# Nanobody design against a nonstructural protein

Target, a nonstructural protein or one domain of it: MKNCVFTLYNNLSCRYGDVMSYPTEGFAQKVLSVQLPKMNMDLSEYELCRIGEIDVQTGLIEPCPVKRIPWNSIQPLEQKAE

Starting nanobody, numbered sequentially rather than by an antibody scheme: QVQLQESGGGLVQAGGSLRLSCAASGTISGILGMGWYRQAPGKEREFVATIIWDGNTNYADSVKGRFTISRDNAKNTVYLQMNSLKPEDTAVYYCAVAKRTGGPFFGFRSYWGQGTQVTVSS

A model of the two together, with the target as the first chain:
Amino acid sequence: MKNCVFTLYNNLSCRYGDVMSYPTEGFAQKVLSVQLPKMNMDLSEYELCRIGEIDVQTGLIEPCPVKRIPWNSIQPLEQKAE
Amino acid sequence: QVQLQESGGGLVQAGGSLRLSCAASGTISGILGMGWYRQAPGKEREFVATIIWDGNTNYADSVKGRFTISRDNAKNTVYLQMNSLKPEDTAVYYCAVAKRTGGPFFGFRSYWGQGTQVTVSS
Repeated sequence: MKNCVFTLYNNLSCRYGDVMSYPTEGFAQKVLSVQLPKMNMDLSEYELCRIGEIDVQTGLIEPCPVKRIPWNSIQPLEQKAE
Repeated sequence: QVQLQESGGGLVQAGGSLRLSCAASGTISGILGMGWYRQAPGKEREFVATIIWDGNTNYADSVKGRFTISRDNAKNTVYLQMNSLKPEDTAVYYCAVAKRTGGPFFGFRSYWGQGTQVTVSS
């Protein structure tokens, strides 16, 4: 079972922030688009980026090329088994 | 604790130029980048340009080649030279800084200016 690994890119400083994991890209979009404004973080300041996957049983991290995930794109909310 | 003072906005004909300025004052230690966003009526605020602590610059694709950001470190001031202006560039332009904070998570806080109107008439 794998979670996606994400970070927030700040356009003003050109830096990636803390690393987070969620089950899917859609889950991350929904949660963060609600939570960041509550923390006084404007969504326009950040880009949501997927940077890998983590196996939740082994802790193995597989990096991927940085993938930008627009805040207003439609994404699946739940990961399906392959 | 960072104050931003913007200037240089106004009305200009298409094809013209404007130069925006933004001076930072107050507690300016830990500034990692300074730049500009813009928001046109009915649209989301969008990134325009930034200059970061090491002098590197970054631009939105829509302004690349037409806009130039620069910084006077002695005055803690950034400038946005806007050339070949188009009606699509009409927006309120906001100066913003990203400043490092002491917290362990996210580690950045943004401060915003009041905005300056740029209007490009056809």

All structures and effects on binding were computed with a model, not measured.

## 1. Gly33Pro/Trp53Leu/Phe105Leu

This mutant, with one change in each CDR, was predicted to be neutral. Neither it nor the starting nanobody could be placed reliably on the target, so there were no contacts to compare. The starting design remained the baseline.

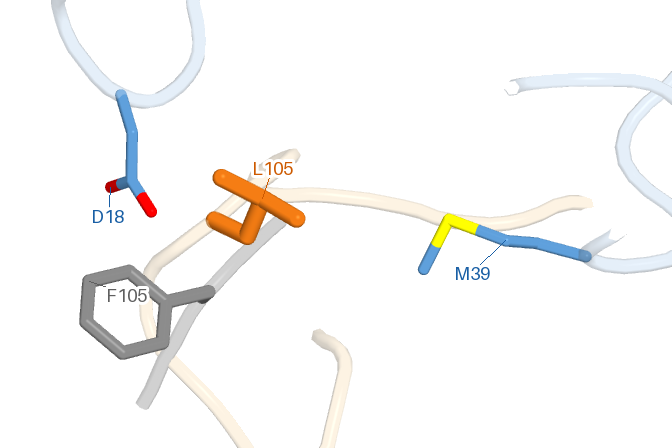
Phe105Leu with target Asp18 and Met39; close-ups show old side chains in gray, new ones in orange and target residues in blue. The close-ups each come from a single predicted structure, whose polar contacts are dashed; the text counts only contacts that most of the models share.

## 2. Ala96Met/Phe105His

These two CDR3 changes were expected to hurt and were dropped. One added bulk and the other made a ring more polar, but with the binding mode still uncertain, no contact explained the result.

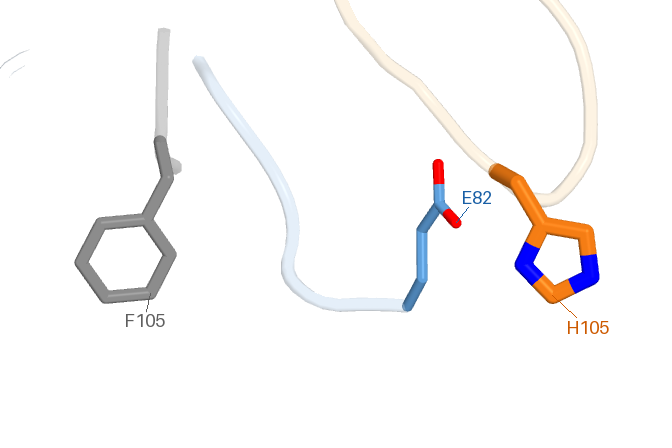
Phe105His with target Glu82, the old binder superposed on the new pose.

## 3. Ala98Val/Arg100Glu/Phe105Pro

This CDR3 mutant was predicted to bind better and became the baseline. A defined interface appeared: Val98 lay against target Asn10, Leu12 and Ser13, Glu100 formed a salt bridge with target Arg15, and Pro105 touched target Met41. The charge reversal may have turned repulsion into attraction while valine added nonpolar surface, though no change was tested alone.

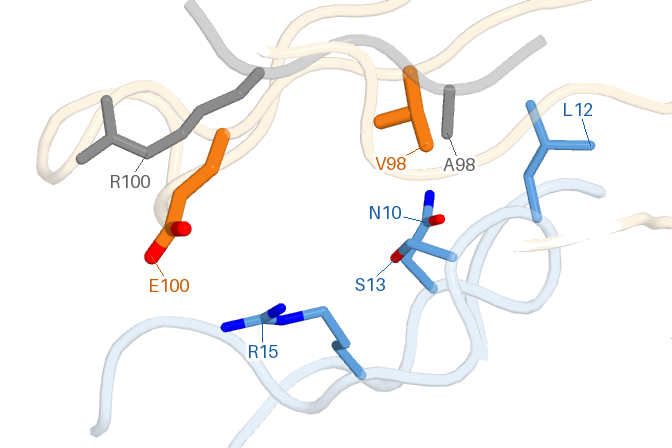
Ala98Val and Arg100Glu with target Asn10, Leu12, Ser13 and Arg15.

## 4. Ile52Leu/Gly102Ser/Pro104Ser

No real effect on binding was predicted, and the baseline stood. In CDR2, leucine covered target Ser13 and Cys14 as its isomer had. CDR3 position 102 stayed free of the target, while position 104 gave up a faint contact with target Asp18. Framework Tyr37 also stopped packing against target Asn11.

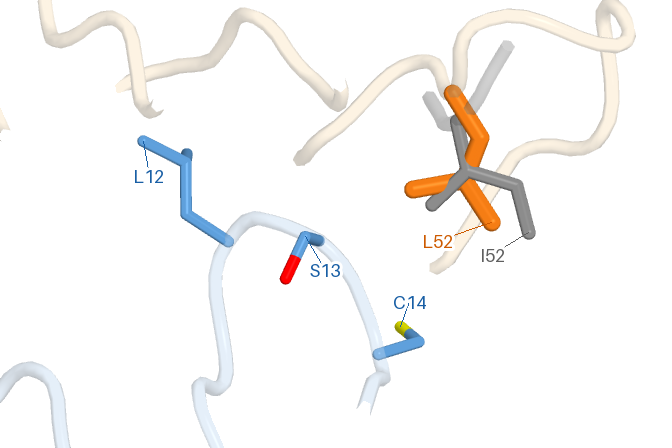
Ile52Leu with target Leu12, Ser13 and Cys14.

## 5. Val97Asp/Glu100Ser/Phe108Ser

These CDR3 changes were predicted to destabilize the complex severely and were discarded. The binding mode became uncertain. Phe108 had rested against target Asn10, Arg15, Tyr16, Gly17 and Tyr46, a space serine could hardly fill. The mutant also removed the acid paired with target Arg15 and put a charge near target Leu12, so several causes were plausible.

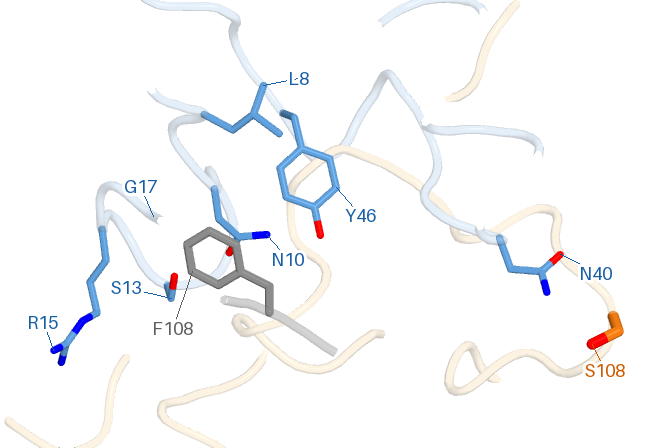
Phe108Ser, superposed on the earlier pose, with target Asn10, Arg15, Gly17 and Tyr46 among others.

## 6. Val97Asn/Val98Ala

Replacing both CDR3 valines was predicted to be strongly deleterious, and they were retained. The mutant had no dependable placement. Val97 had only grazed target Leu12, whereas Val98 had covered target Asn10, Leu12 and Ser13. Alanine probably left that patch underfilled, although asparagine could also have disturbed the base of the loop.

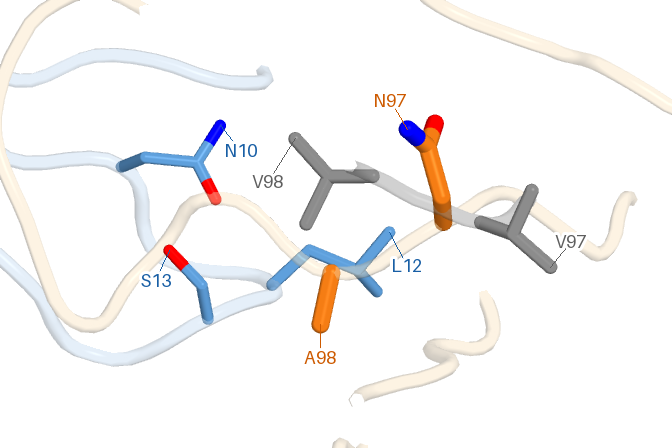
Val98Ala and Val97Asn, superposed on the earlier pose, with target Asn10, Leu12 and Ser13.

## 7. Thr50Ser/Pro105Gly/Ser110Ala

The mutant was predicted to bind worse and was set aside. Its position on the target was unresolved. CDR2 Thr50 had touched target Leu12 and hydrogen-bonded to its backbone; serine kept the hydroxyl but lacked the methyl. In CDR3, glycine removed the ring that met target Met41, and alanine removed the hydroxyl bonded to target Glu45. Any of these losses could have mattered.

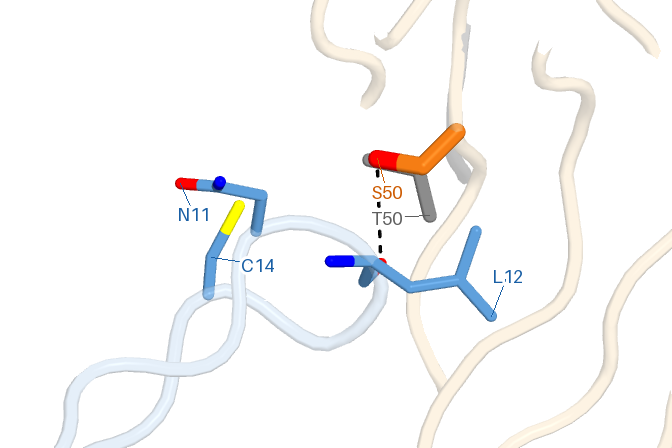
Thr50Ser with target Asn11, Leu12 and Cys14.

## 8. Ile52Val/Gly103Lys

This pair was predicted to impair binding and was not kept. No trustworthy pose emerged. Valine, a carbon short of isoleucine and leucine, may have covered target Ser13 and Cys14 less well. The effect of lysine in CDR3, where Gly103 had just brushed target Asp18, could not be separated out.

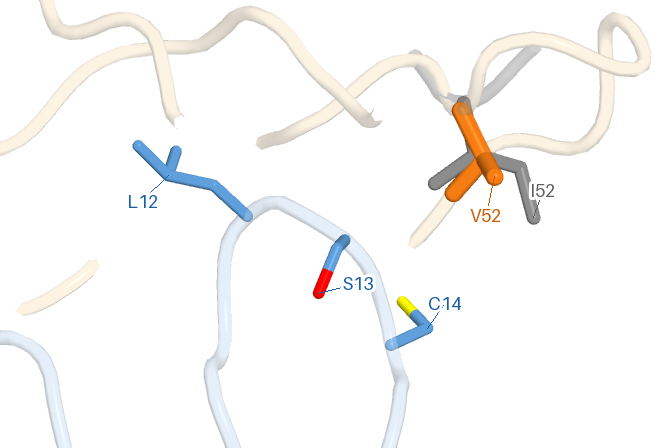
Ile52Val with target Leu12, Ser13 and Cys14.

## 9. Gly33Ala/Val97Thr

These changes were predicted to stabilize the complex and were adopted. In CDR1, Gly33 had scarcely reached target Leu12, but Ala33 sat against both Leu12 and Ser13, suggesting that its methyl filled a small gap. Thr97 kept valine's branched shape and lightly touched target Leu12 and Glu45.

Elsewhere, Phe106 gained a backbone hydrogen bond to target Asp18, and Ser110 gained a contact with target Met41 and a hydrogen bond to target Tyr46. Phe47, Val98 and Pro105 lost their contacts with target Asn11, Ser13 and Met41, respectively.

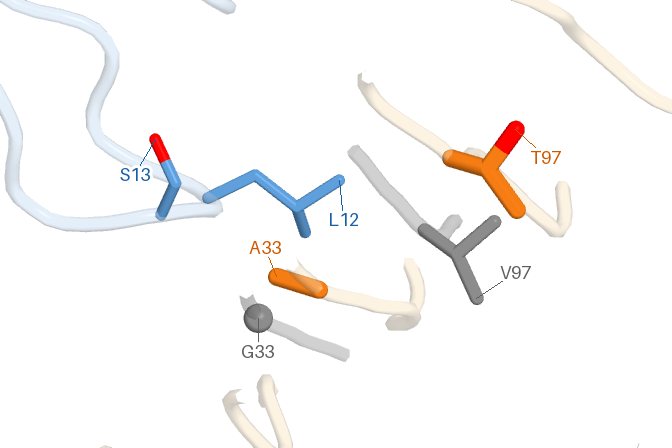
Gly33Ala and Val97Thr with target Leu12 and Ser13.

## 10. Ala33Gly/Gly35Ser/Thr50Ala

This mutant was expected to hurt badly, leaving mutant 9 as the baseline. It could not be positioned with confidence. All three sites had bordered target Leu12: the changes removed the methyl at 33, added a side chain at 35 and eliminated Thr50's bond to the target backbone. Earlier designs had docked with Gly33, so that reversion was probably not the whole explanation.

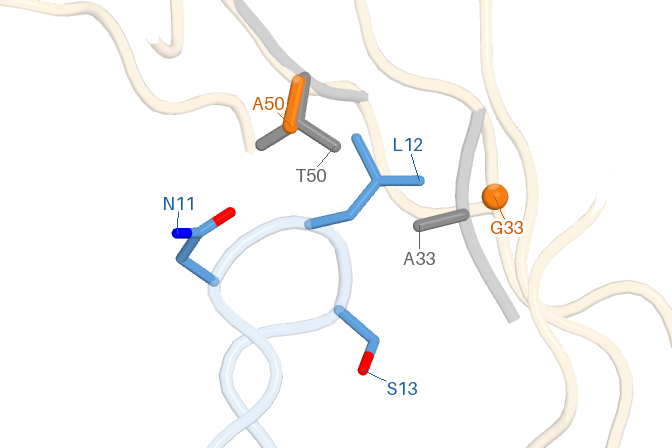
Thr50Ala and Ala33Gly, superposed on the earlier pose, with target Asn11, Leu12 and Ser13.

## 11. Asn58Lys/Gly102Ser

The pair was predicted to be beneficial and was carried forward. In CDR2, Asn58 had only skimmed target Cys14, while Lys58 lay against it, perhaps through its long aliphatic stem. Ser102 made no lasting target contact and had appeared in neutral mutant 4, making lysine the likelier, though unproven, contributor.

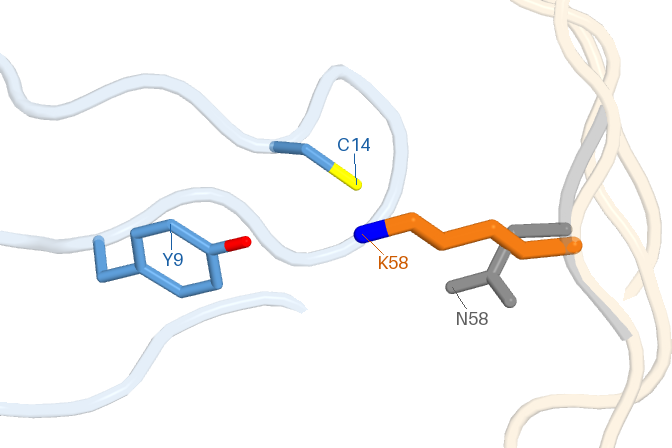
Asn58Lys with target Tyr9 and Cys14.

## 12. Ile31Val/Gly103Arg/Pro104Ser

Binding was predicted to improve, and this mutant became the baseline. Direct contacts explained little. CDR1 position 31 stayed clear of the target, Arg103 lost glycine's faint contact with target Asp18, and Ser104 only brushed target Asp18 and Met39. Phe106 newly reached target Gln35, so the CDR3 loop may have settled differently.

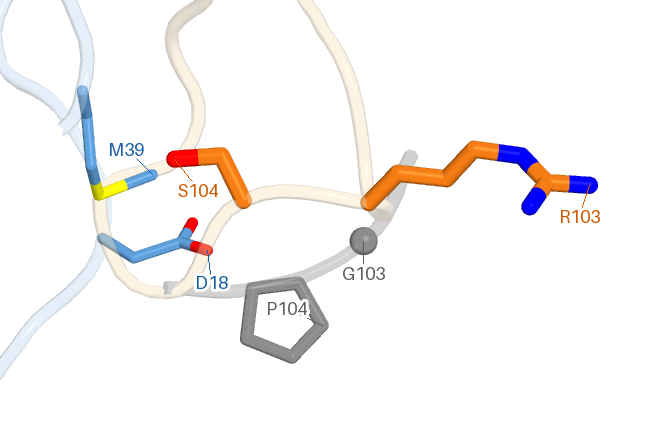
Pro104Ser and Gly103Arg with target Asp18 and Met39.

## 13. Glu100Asp/Gly107Ser

A large loss of binding was predicted for these CDR3 changes, which were rejected. Asp100 still paired with target Arg15, and Ser107 hydrogen-bonded to target Asp18, as the glycine backbone had. However, Phe106 lost its backbone bond with target Asp18 and its contact with Gln35, and Tyr37 lost a hydrogen bond to target Asn11. Phe47 and Val98 regained target Asn11 and Ser13. A side chain at 107, or the shorter acid, may have pulled the loop out of place.

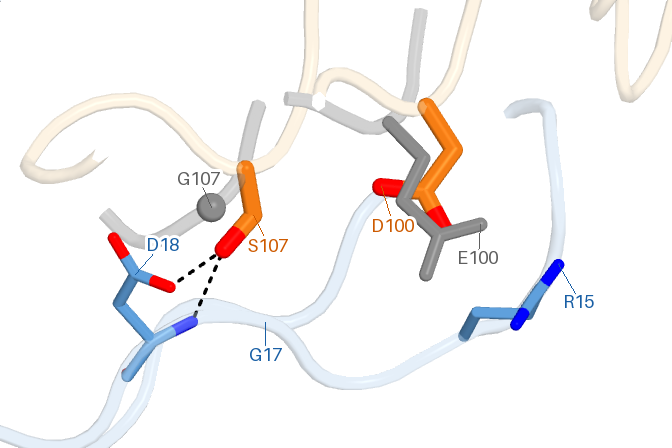
Gly107Ser and Glu100Asp with target Arg15, Gly17 and Asp18.

## 14. Gly107Tyr/Ser110Ile

This mutant was predicted to bind much worse and was dropped. It had no well-defined pose. Tyrosine added bulk where the Gly107 backbone had bonded to target Asp18. Isoleucine might have suited target Met41, but could not replace Ser110's hydrogen bonds to target Glu45 and Tyr46. Both sites may have been too tight.

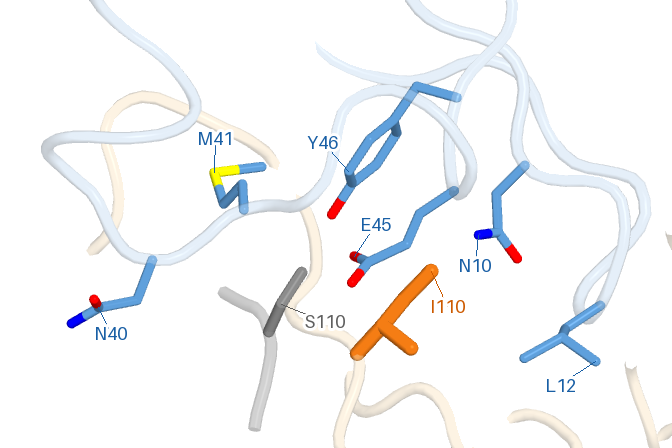
Ser110Ile with target Met41, Glu45 and Tyr46 among others.

## 15. Gly35Ala/Thr50Val/Phe108Met

These changes were predicted to impair binding sharply, and the baseline was unchanged. The docking became unreliable. Valine matched Thr50's shape but had no hydroxyl for the target Leu12 backbone, and Ala35 may have crowded the same area. Methionine, though hydrophobic, lacked the flat ring that had fitted among target Asn10, Arg15 and Tyr46.

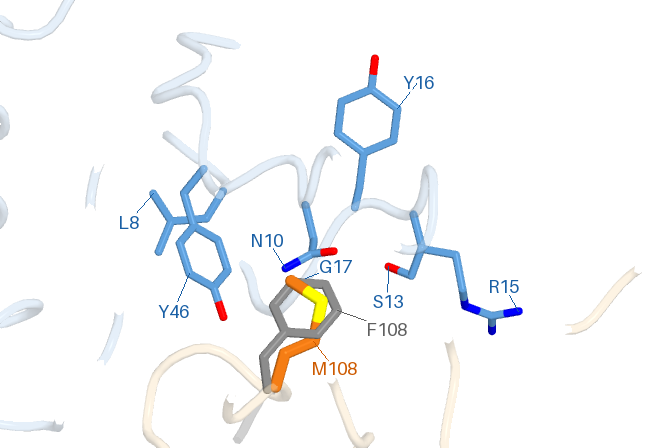
Phe108Met with target Asn10, Arg15, Tyr16, Gly17 and Tyr46 among others.

## 16. Leu32Glu/Phe108Lys/Ser110Lys

Adding these three charges was predicted to be highly deleterious, and none was kept. No clear binding mode remained. CDR1 Leu32 had lain against target Ser13 and Arg15, and an acid there did not rescue the mutant. Lys108 put a positive charge near target Arg15 in place of a ring, while Lys110 was probably too long for serine's niche, despite nearby target Glu45.

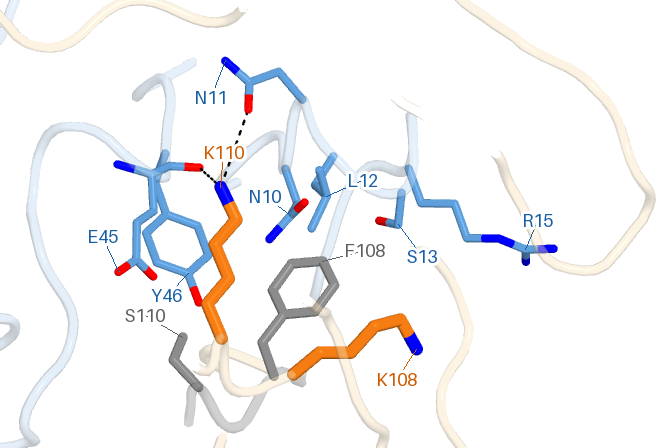
Phe108Lys and Ser110Lys with target Asn10, Arg15, Glu45 and Tyr46 among others.

## 17. Ile28Leu/Trp53Glu/Thr101Ser

This mutant was expected to help and replaced the baseline. In CDR2, Trp53 had made only glancing contact with target Arg15, whereas Glu53 formed a salt bridge with it. Positions 28 in CDR1 and 101 in CDR3 had no persistent target contacts before or after, so the charge pair was the most plausible cause, though it was not isolated.

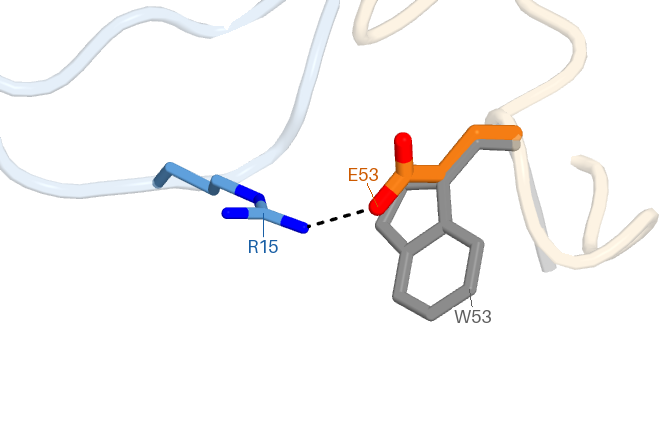
Trp53Glu with target Arg15.

## 18. Val98Pro/Ser104Ala/Ser110Gly

These CDR3 changes were predicted to destabilize the complex greatly and were discarded. The placement became doubtful. Proline may have distorted the backbone where Val98 had met target Asn10 and Leu12, and glycine removed Ser110's bonds to target Glu45 and Tyr46. Ser104 had only light contacts to lose, with target Asp18 and Met39.

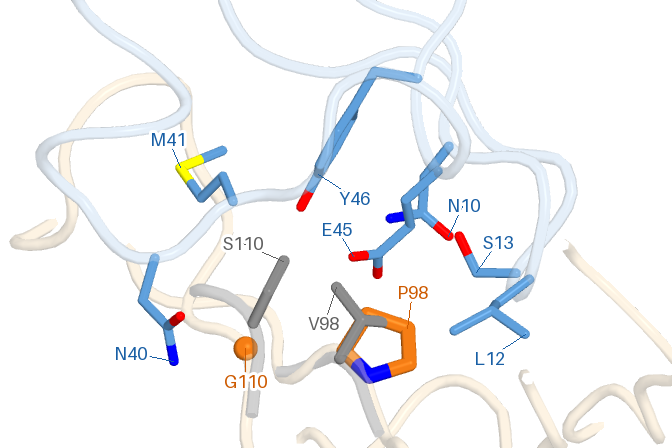
Val98Pro and Ser110Gly with target Asn10, Leu12, Glu45 and Tyr46 among others.

## Final design

Mutant 17 was the best overall, with a confidently modelled interface and far better predicted binding than the start: QVQLQESGGGLVQAGGSLRLSCAASGTLSGVLAMGWYRQAPGKEREFVATIIEDGNTKYADSVKGRFTISRDNAKNTVYLQMNSLKPEDTAVYYCATVKESSRSPFGFRSYWGQGTQVTVSS

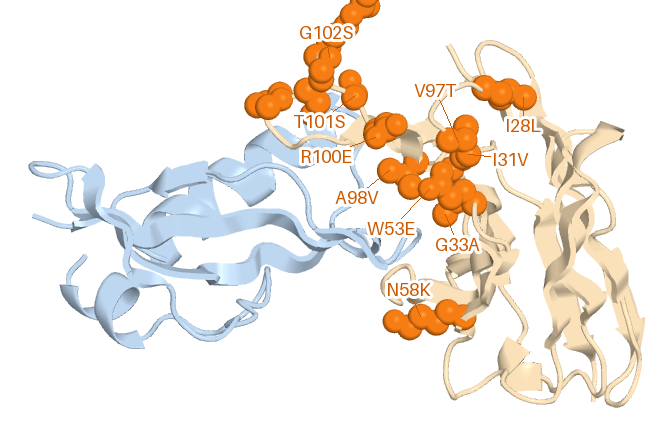
The final complex, with the target in pale blue, the binder in pale orange and side chains differing from the start as orange spheres.

## What the predictions favored

CDR3 carried much of the interface. Phe106, never varied, sat among target Leu8, Met20, Leu32, Gln35, Leu36, Met39 and Met41, with Pro105 also against Met39. The predictions favored a ring at 108 beside target Arg15 and Tyr46, glycine at 107 beside target Asp18, and a small hydroxyl at 110 for target Glu45 and Tyr46.

Along target residues 10 to 15, they favored closely fitting side chains: Leu32, Ala33, Val98, isoleucine or leucine at 52, Lys58, and Thr50 with its bond to the target backbone. Designs with an acid facing target Arg15 were preferred, first Glu100 and then Glu53, though only Glu53 made that salt bridge in the final model. In the framework, Tyr37 bonded to target Asn11, Arg45 paired with target Asp42, and Trp112 bonded to the backbone of target Asn40.

The predictions disfavored mutants that added a side chain at 35 or 107, or replaced Thr50, Val98, Phe108 or Ser110. Every mutant combined several changes, so these preferences for individual positions remained inferences.